The target is a CopG family transcriptional regulator from Corynebacterium, possibly a single domain of it, and the binder is a nanobody. All structures and outcomes here are computed, so they forecast binding and do not measure it.

Target sequence: MSYQDLVAITPATVDLSVASESMAYGDEEGAVIDLLIEAQKSGELSSGMIEAALRCELDRPYIELVEELAREIPS

Starting nanobody: QVQLQESGGGLVQPGGSLRLSCAASGDFSGVNLVGWYRQAPGHQRELVAVKLRLPNEFYTESVKGRFTISRDNARKMVYLQMNSLKPEDTAVYYCNAYSKETTGGITTREEYWGQGTQVTVSS

Modelled complex:
Amino acid sequence: MSYQDLVAITPATVDLSVASESMAYGDEEGAVIDLLIEAQKSGELSSGMIEAALRCELDRPYIELVEELAREIPS
Amino acid sequence: QVQLQESGGGLVQPGGSLRLSCAASGDFSGVNLVGWYRQAPGHQRELVAVKLRLPNEFYTESVKGRFTISRDNARKMVYLQMNSLKPEDTAVYYCNAYSKETTGGITTREEYWGQGTQVTVSS
Repeated sequence: MSYQDLVAITPATVDLSVASESMAYGDEEGAVIDLLIEAQKSGELSSGMIEAALRCELDRPYIELVEELAREIPS
Repeated sequence: QVQLQESGGGLVQPGGSLRLSCAASGDFSGVNLVGWYRQAPGHQRELVAVKLRLPNEFYTESVKGRFTISRDNARKMVYLQMNSLKPEDTAVYYCNAYSKETTGGITTREEYWGQGTQVTVSS
């Protein structure tokens, strides 16, 4: 899974501008988190996006953030 | 190499405010994440707030609307403004940073922790 694969399953109404800027810096892990946060802000963060993010190549601090965001999705 | 030192902890009454500071030394330009964690006696360390390189932030639910993380790259400082403090916020607070750099095809990854600063909210 890559950032682009995550974007492909992200609702079109989610703001991509911050995540795109992180990608321009070469910070793909930050971009993954940015995308999840922007989806959360618009009420569109899904378990599918979380699962896709966890399949990305993330170091431990980013995995922890994904897991924290996952806990905030209503069950 | 980055070294972190927290300050600004103390004793405060419920409803009060504190501002924690975290001074970084060394090469702060490669730091992608900064954050604050806390640990109360008998509990595991928990994430409080994270600041990404760009504008996005994360806050654990119990502090949303009360705490604000900020990062000043020029001064090499990370801050946690804590408002409307509650007895449940009593803990040692740790500054944390994560860096990842690729130079000459070699990627280095480092995570850094401060020594902690005590925050006590008395009932």

Residues are numbered sequentially along each chain, not by an antibody scheme. The nanobody sits on a largely helical, acidic surface. Its CDR2 covers target Tyr25, Ile33, Ile37 and Leu65, while CDR1 and CDR3 meet around target Pro61 and Tyr62, with CDR3 also reaching Glu29, Asp59 and Arg60. Each step makes substitutions in the baseline, the best design so far.

Binder Glu111 in CDR3 forms a salt bridge with target Arg60. What does E111S do?

Result: The modelled interaction is about the same, and the baseline stays. Serine finds no lasting partner, which suggests that this salt bridge contributes little.

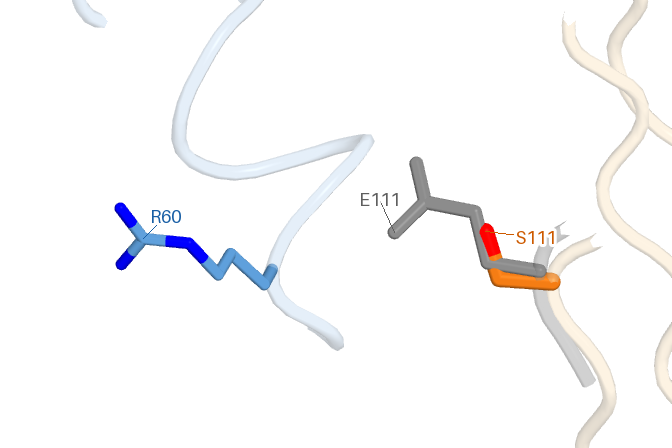
E111S beside target Arg60, with the old side chain in gray, the new one in orange and target residues in blue. These views use one predicted model apiece and draw its polar contacts as dashes; the text counts only contacts that most of the models share.

Binder Leu52 in CDR2 rests against target Gly30 and Ile33. How does L52Y fare?

Result: The modelled interaction gets weaker. Tyrosine keeps both contacts and adds target Asp34, but binder Leu54 and Pro55 lose contacts. The larger ring may displace the neighbouring loop.

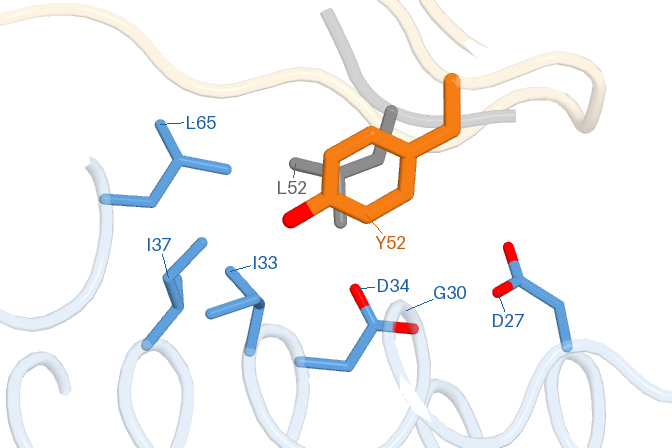
L52Y among target Gly30, Ile33 and Asp34.

In CDR3, binder Tyr98 hydrogen-bonds to target Asp59 and lies against Pro61 and Tyr62, while Glu111 pairs with target Arg60. What follows from Y98L+E111W?

Result: The pair is expected to hurt badly. Leu98 retains the Pro61 and Tyr62 contacts but loses Asp59, Trp111 meets Pro61, and the nanobody shifts its position. Since Glu111 seemed dispensable, losing the tyrosine is a plausible cause, though the bulky tryptophan could share the blame.

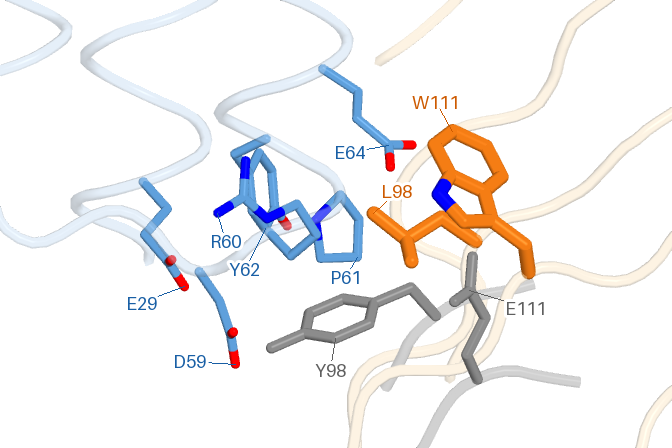
Y98L+E111W around target Asp59, Arg60, Pro61 and Tyr62.

Binder Arg53 in CDR2 leans on target Tyr25. What happens with R53I?

Result: Predicted binding hardly moves, so arginine stays. Isoleucine only grazes target Asp27, implying that the Tyr25 contact is worth little in this baseline.

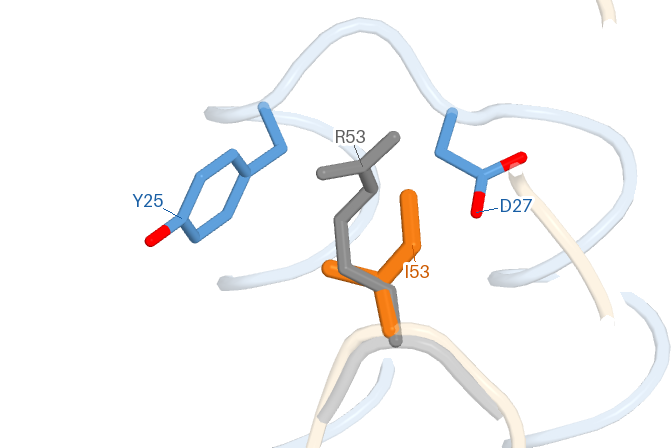
R53I near target Tyr25 and Asp27.

Binder Leu52 touches target Gly30 and Ile33, and binder Leu54 touches target Glu21, Ser22 and Tyr25. What comes of L52I+L54Y?

Result: Together they weaken the modelled interaction. Ile52 keeps Ile33 and trades Gly30 for Leu65, while Tyr54 makes no stable contact. Either could be responsible.

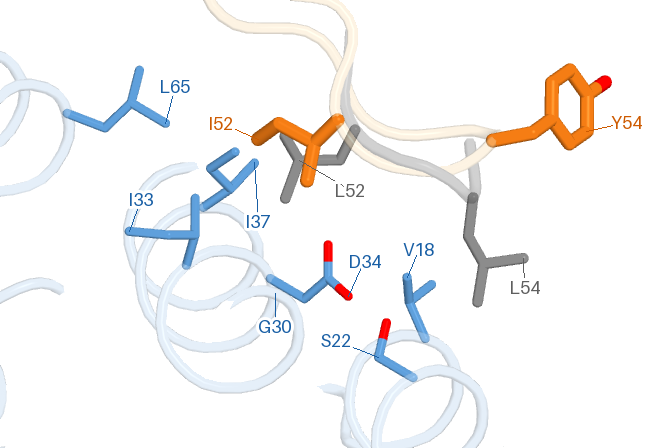
L52I+L54Y with target Ser22, Gly30, Ile33 and Leu65.

Binder Leu33 in CDR1 meets target Pro61 and Tyr62, and Phe58 in CDR2 covers target Leu65, Glu68 and Leu69. How does the design respond to L33R+F58G?

Result: This combination is expected to hurt. Arg33 keeps the leucine's partners, but Gly58 only brushes Leu65. Uncovering the target's two leucines is a likely cost, although placing a charge at 33 may also matter.

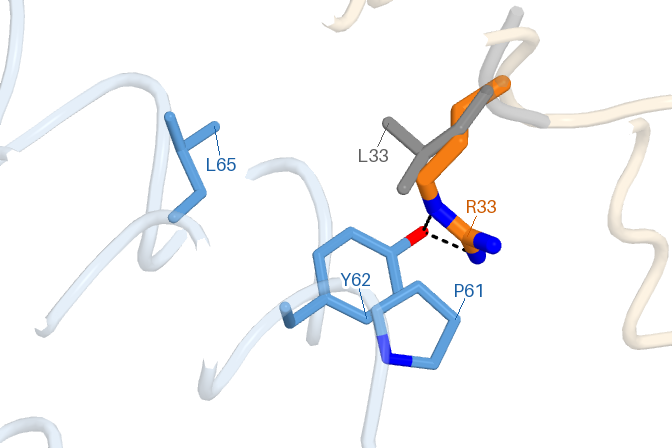
L33R against target Pro61, Tyr62 and Leu65.

Binder Asn32 in CDR1 makes only glancing contact with target Asp27 and Tyr62. What is the effect of N32R?

Result: The modelled interaction gets stronger, and this becomes the baseline. Arginine lies against Asp27 and forms a salt bridge with it. That charge pairing probably outweighs the few contacts lost by binder Leu33, Leu52 and Leu54.

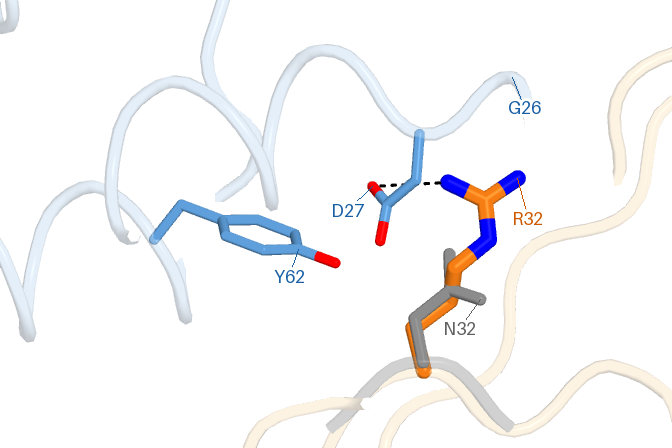
N32R near target Gly26, Asp27 and Tyr62.

Binder Leu33 now touches just target Tyr62. Where does L33W lead?

Result: Predicted binding weakens. Tryptophan reaches target Pro61 and Leu65 as well as Tyr62, while binder Arg109 loses some contact with target Asp59. The added contacts do not explain the decline, though crowding is possible.

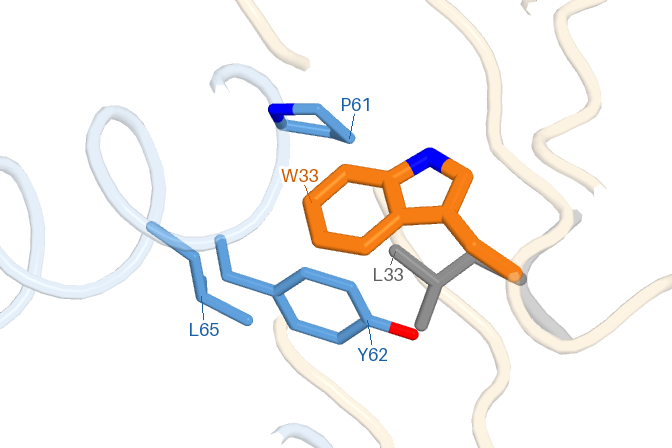
L33W beside target Pro61, Tyr62 and Leu65.

Binder Tyr98 still hydrogen-bonds to target Asp59 and lies against Pro61 and Tyr62. What does Y98R bring?

Result: The modelled interaction gets much weaker. Arginine keeps Pro61 and gains a salt bridge to target Glu64, but gives up Asp59 and Tyr62. Even on an acidic surface, a positive charge seems a poor replacement for a ring that offers both a flat face and a hydroxyl.

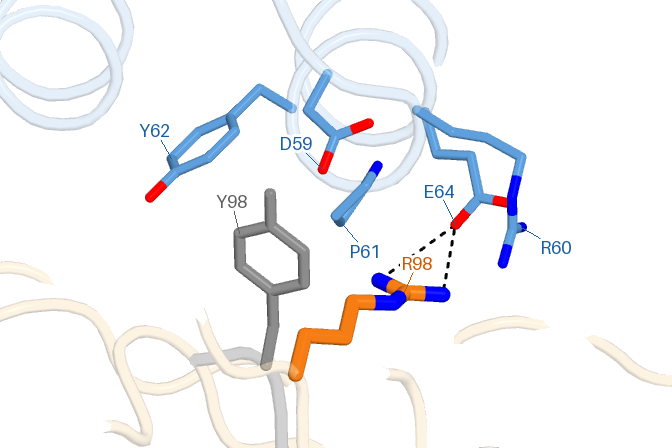
Y98R among target Asp59, Pro61, Tyr62 and Glu64.

Binder Arg32 pairs with target Asp27, and Phe58 now touches target Leu65, Glu68, Leu69 and Glu72. What about R32N+F58W?

Result: The pair is expected to help and becomes the baseline. Asn32 still touches Asp27, without the salt bridge. Trp58 keeps the phenylalanine's partners and adds a hydrogen bond to Glu72. With position 32 restored, F58W is the only difference from the start, so it accounts for the gain over that design. Its broad ring and NH group appear to suit leucines bordered by glutamates.

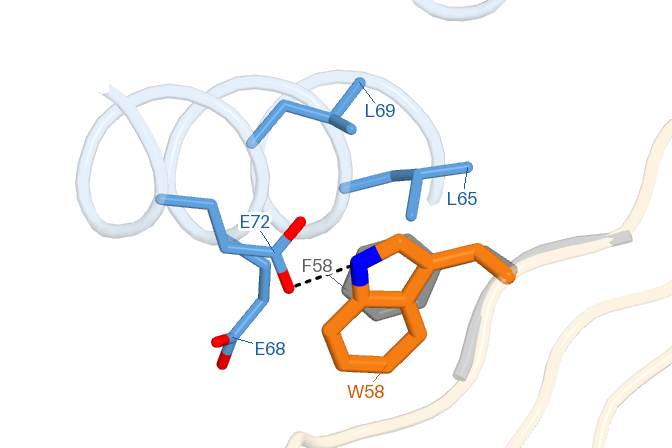
F58W against target Leu65, Glu68, Leu69 and Glu72.

In this baseline, binder Arg53 both leans on target Tyr25 and hydrogen-bonds to it. How does R53K compare?

Result: A weaker interaction is predicted. Lysine preserves the charge but holds no lasting contact. The hydrogen bond, absent when isoleucine was tolerated here, may have made arginine more valuable.

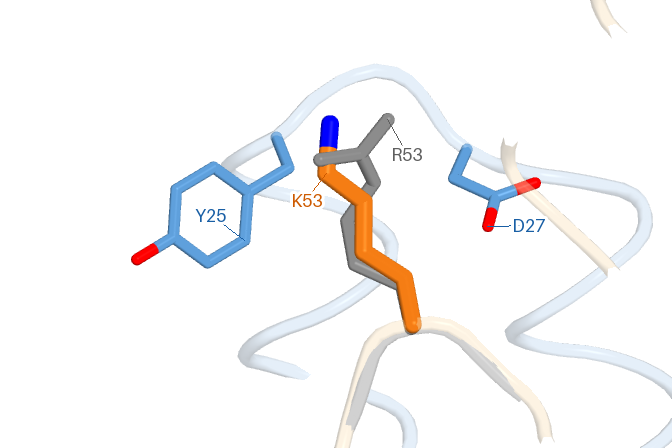
R53K near target Tyr25 and Asp27.

Binder Asn32 touches target Asp27, and Leu52 touches target Ile33. What does N32R+L52F do?

Result: The modelled interaction weakens sharply. Arg32 restores the Asp27 salt bridge and Phe52 extends to target Ile37 and Leu65, but binder Tyr98 loses a hydrogen bond to target Glu29. Because N32R was favorable earlier and tyrosine at 52 was not, the phenylalanine is the likelier cause, though it is not tested alone.

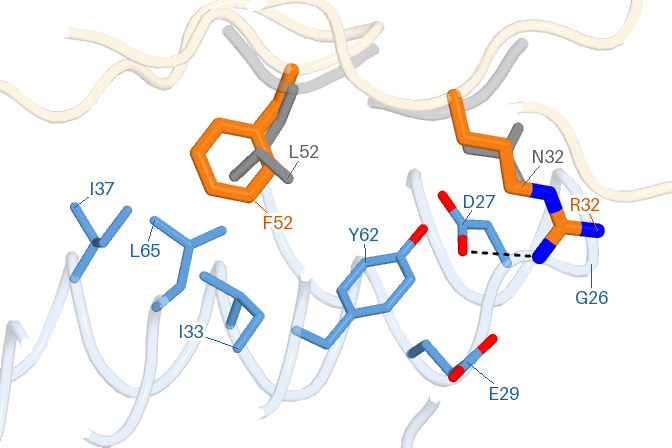
N32R+L52F with target Asp27, Ile33, Ile37 and Leu65.

Binder Arg53 bonds to target Tyr25, while Tyr98 hydrogen-bonds to target Glu29 and Asp59 and contacts Pro61 and Tyr62. What happens with R53K+Y98K?

Result: These substitutions are expected to hurt a great deal. Lys53 again has no steady partner. Lys98 forms a salt bridge with Asp59 and a hydrogen bond to the backbone of target Arg60, but loses Glu29 and Tyr62. The drop exceeds that of R53K alone, again pointing to the value of the tyrosine.

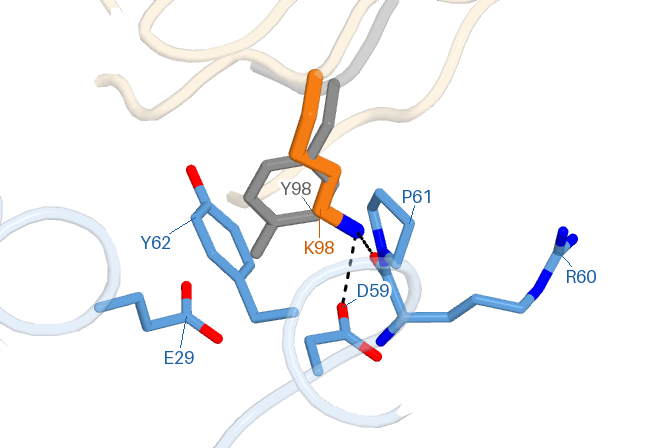
Y98K among target Glu29, Asp59, Arg60, Pro61 and Tyr62.

Binder Leu52 remains against target Ile33. How does L52S turn out?

Result: Binding is predicted to be weaker. Serine only skims target Asp34, and binder Asn56 loses its hydrogen bond to that residue. A small polar side chain probably leaves Ile33 without a hydrophobic partner.

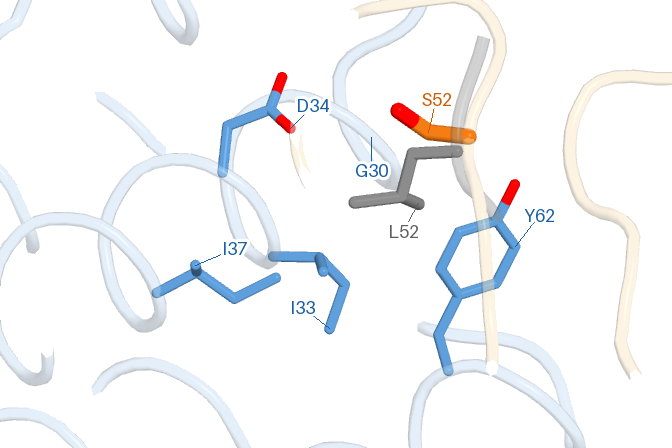
L52S near target Ile33 and Asp34.

Binder Asn56 in CDR2 hydrogen-bonds to target Asp34, Glu38 and Lys41 and touches Ile37, while Lys100 in CDR3 pairs with target Glu29. What follows from N56L+K100L?

Result: The modelled interaction gets weaker. Leu56 contacts target Val18, Asp34, Ile37 and Glu38 but cannot make the side-chain hydrogen bonds, and Leu100 merely grazes target Gly26. Both remove polar partners from charged residues, and their effects cannot be separated.

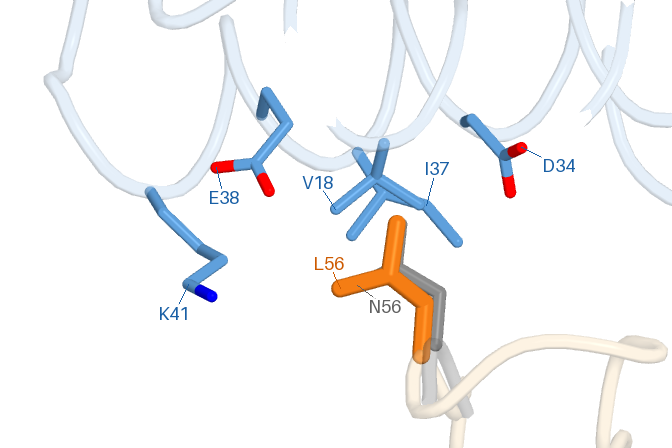
N56L among target Val18, Asp34, Ile37, Glu38 and Lys41.

Binder Leu52 still has target Ile33 as its partner. What does L52I do on its own?

Result: It is expected to hurt. Isoleucine also touches Ile33, so the contacts offer no explanation. Its branch close to the backbone may fit this loop less well.

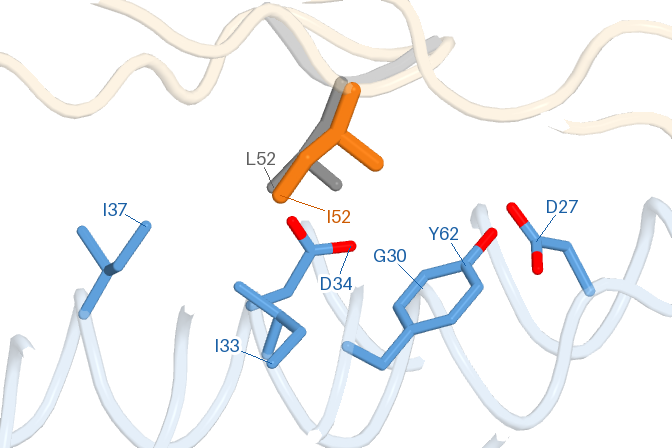
L52I beside target Gly30, Ile33 and Ile37.

Binder Leu54 in CDR2 now touches target Val18, Glu21 and Ser22. What is the effect of L54G?

Result: The modelled interaction gets stronger, and the substitution is kept. Glycine makes no steady target contact, so the contacts do not explain the gain. It may let the loop turn more comfortably ahead of binder Pro55.

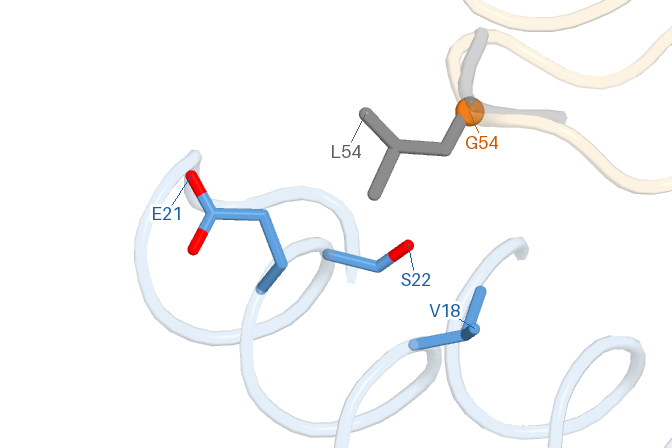
L54G near target Val18, Glu21 and Ser22.

The best design overall carries L54G+F58W. It has a confidently modelled interface and is predicted to bind far better than the start.

Final nanobody: QVQLQESGGGLVQPGGSLRLSCAASGDFSGVNLVGWYRQAPGHQRELVAVKLRGPNEWYTESVKGRFTISRDNARKMVYLQMNSLKPEDTAVYYCNAYSKETTGGITTREEYWGQGTQVTVSS

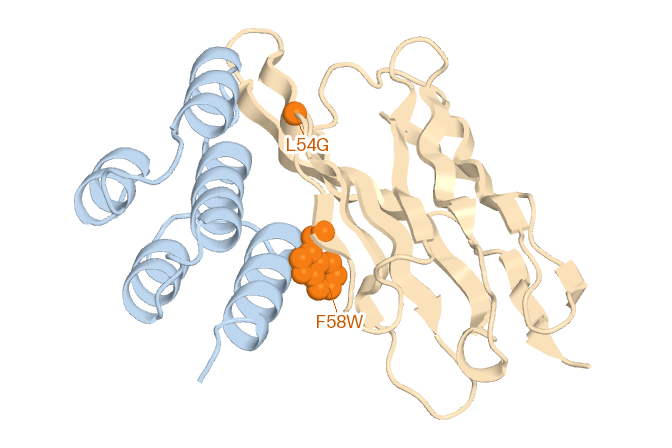
The final complex, with the target in pale blue, the binder in pale orange and the side chains that differ from the start as orange spheres.

For this target, the predictions favor tyrosine at binder position 98, where its ring meets target Pro61 and Tyr62 and it hydrogen-bonds to Glu29 and Asp59. They favor tryptophan at 58, covering target Leu65 and Leu69 and bonding to Glu72. Leucine is preferred at binder positions 52 and 33, facing target Ile33 and Tyr62 respectively, and glycine at 54.

Among the binder's polar residues, Arg53 is worth keeping where it bonds to target Tyr25. So, tentatively, is Asn56 beside target Asp34, Glu38 and Lys41, though it was only changed as part of a pair. Arginine at 32 is predicted to help in the starting design, but its value alongside Trp58 is unresolved, and Glu111 appears optional.

The predictions argue against a positive charge in place of Tyr98, large rings at 33 or 52, serine or isoleucine at 52, and lysine at 53. On this surface they favor a well-fitting side chain over one that simply touches more of the target.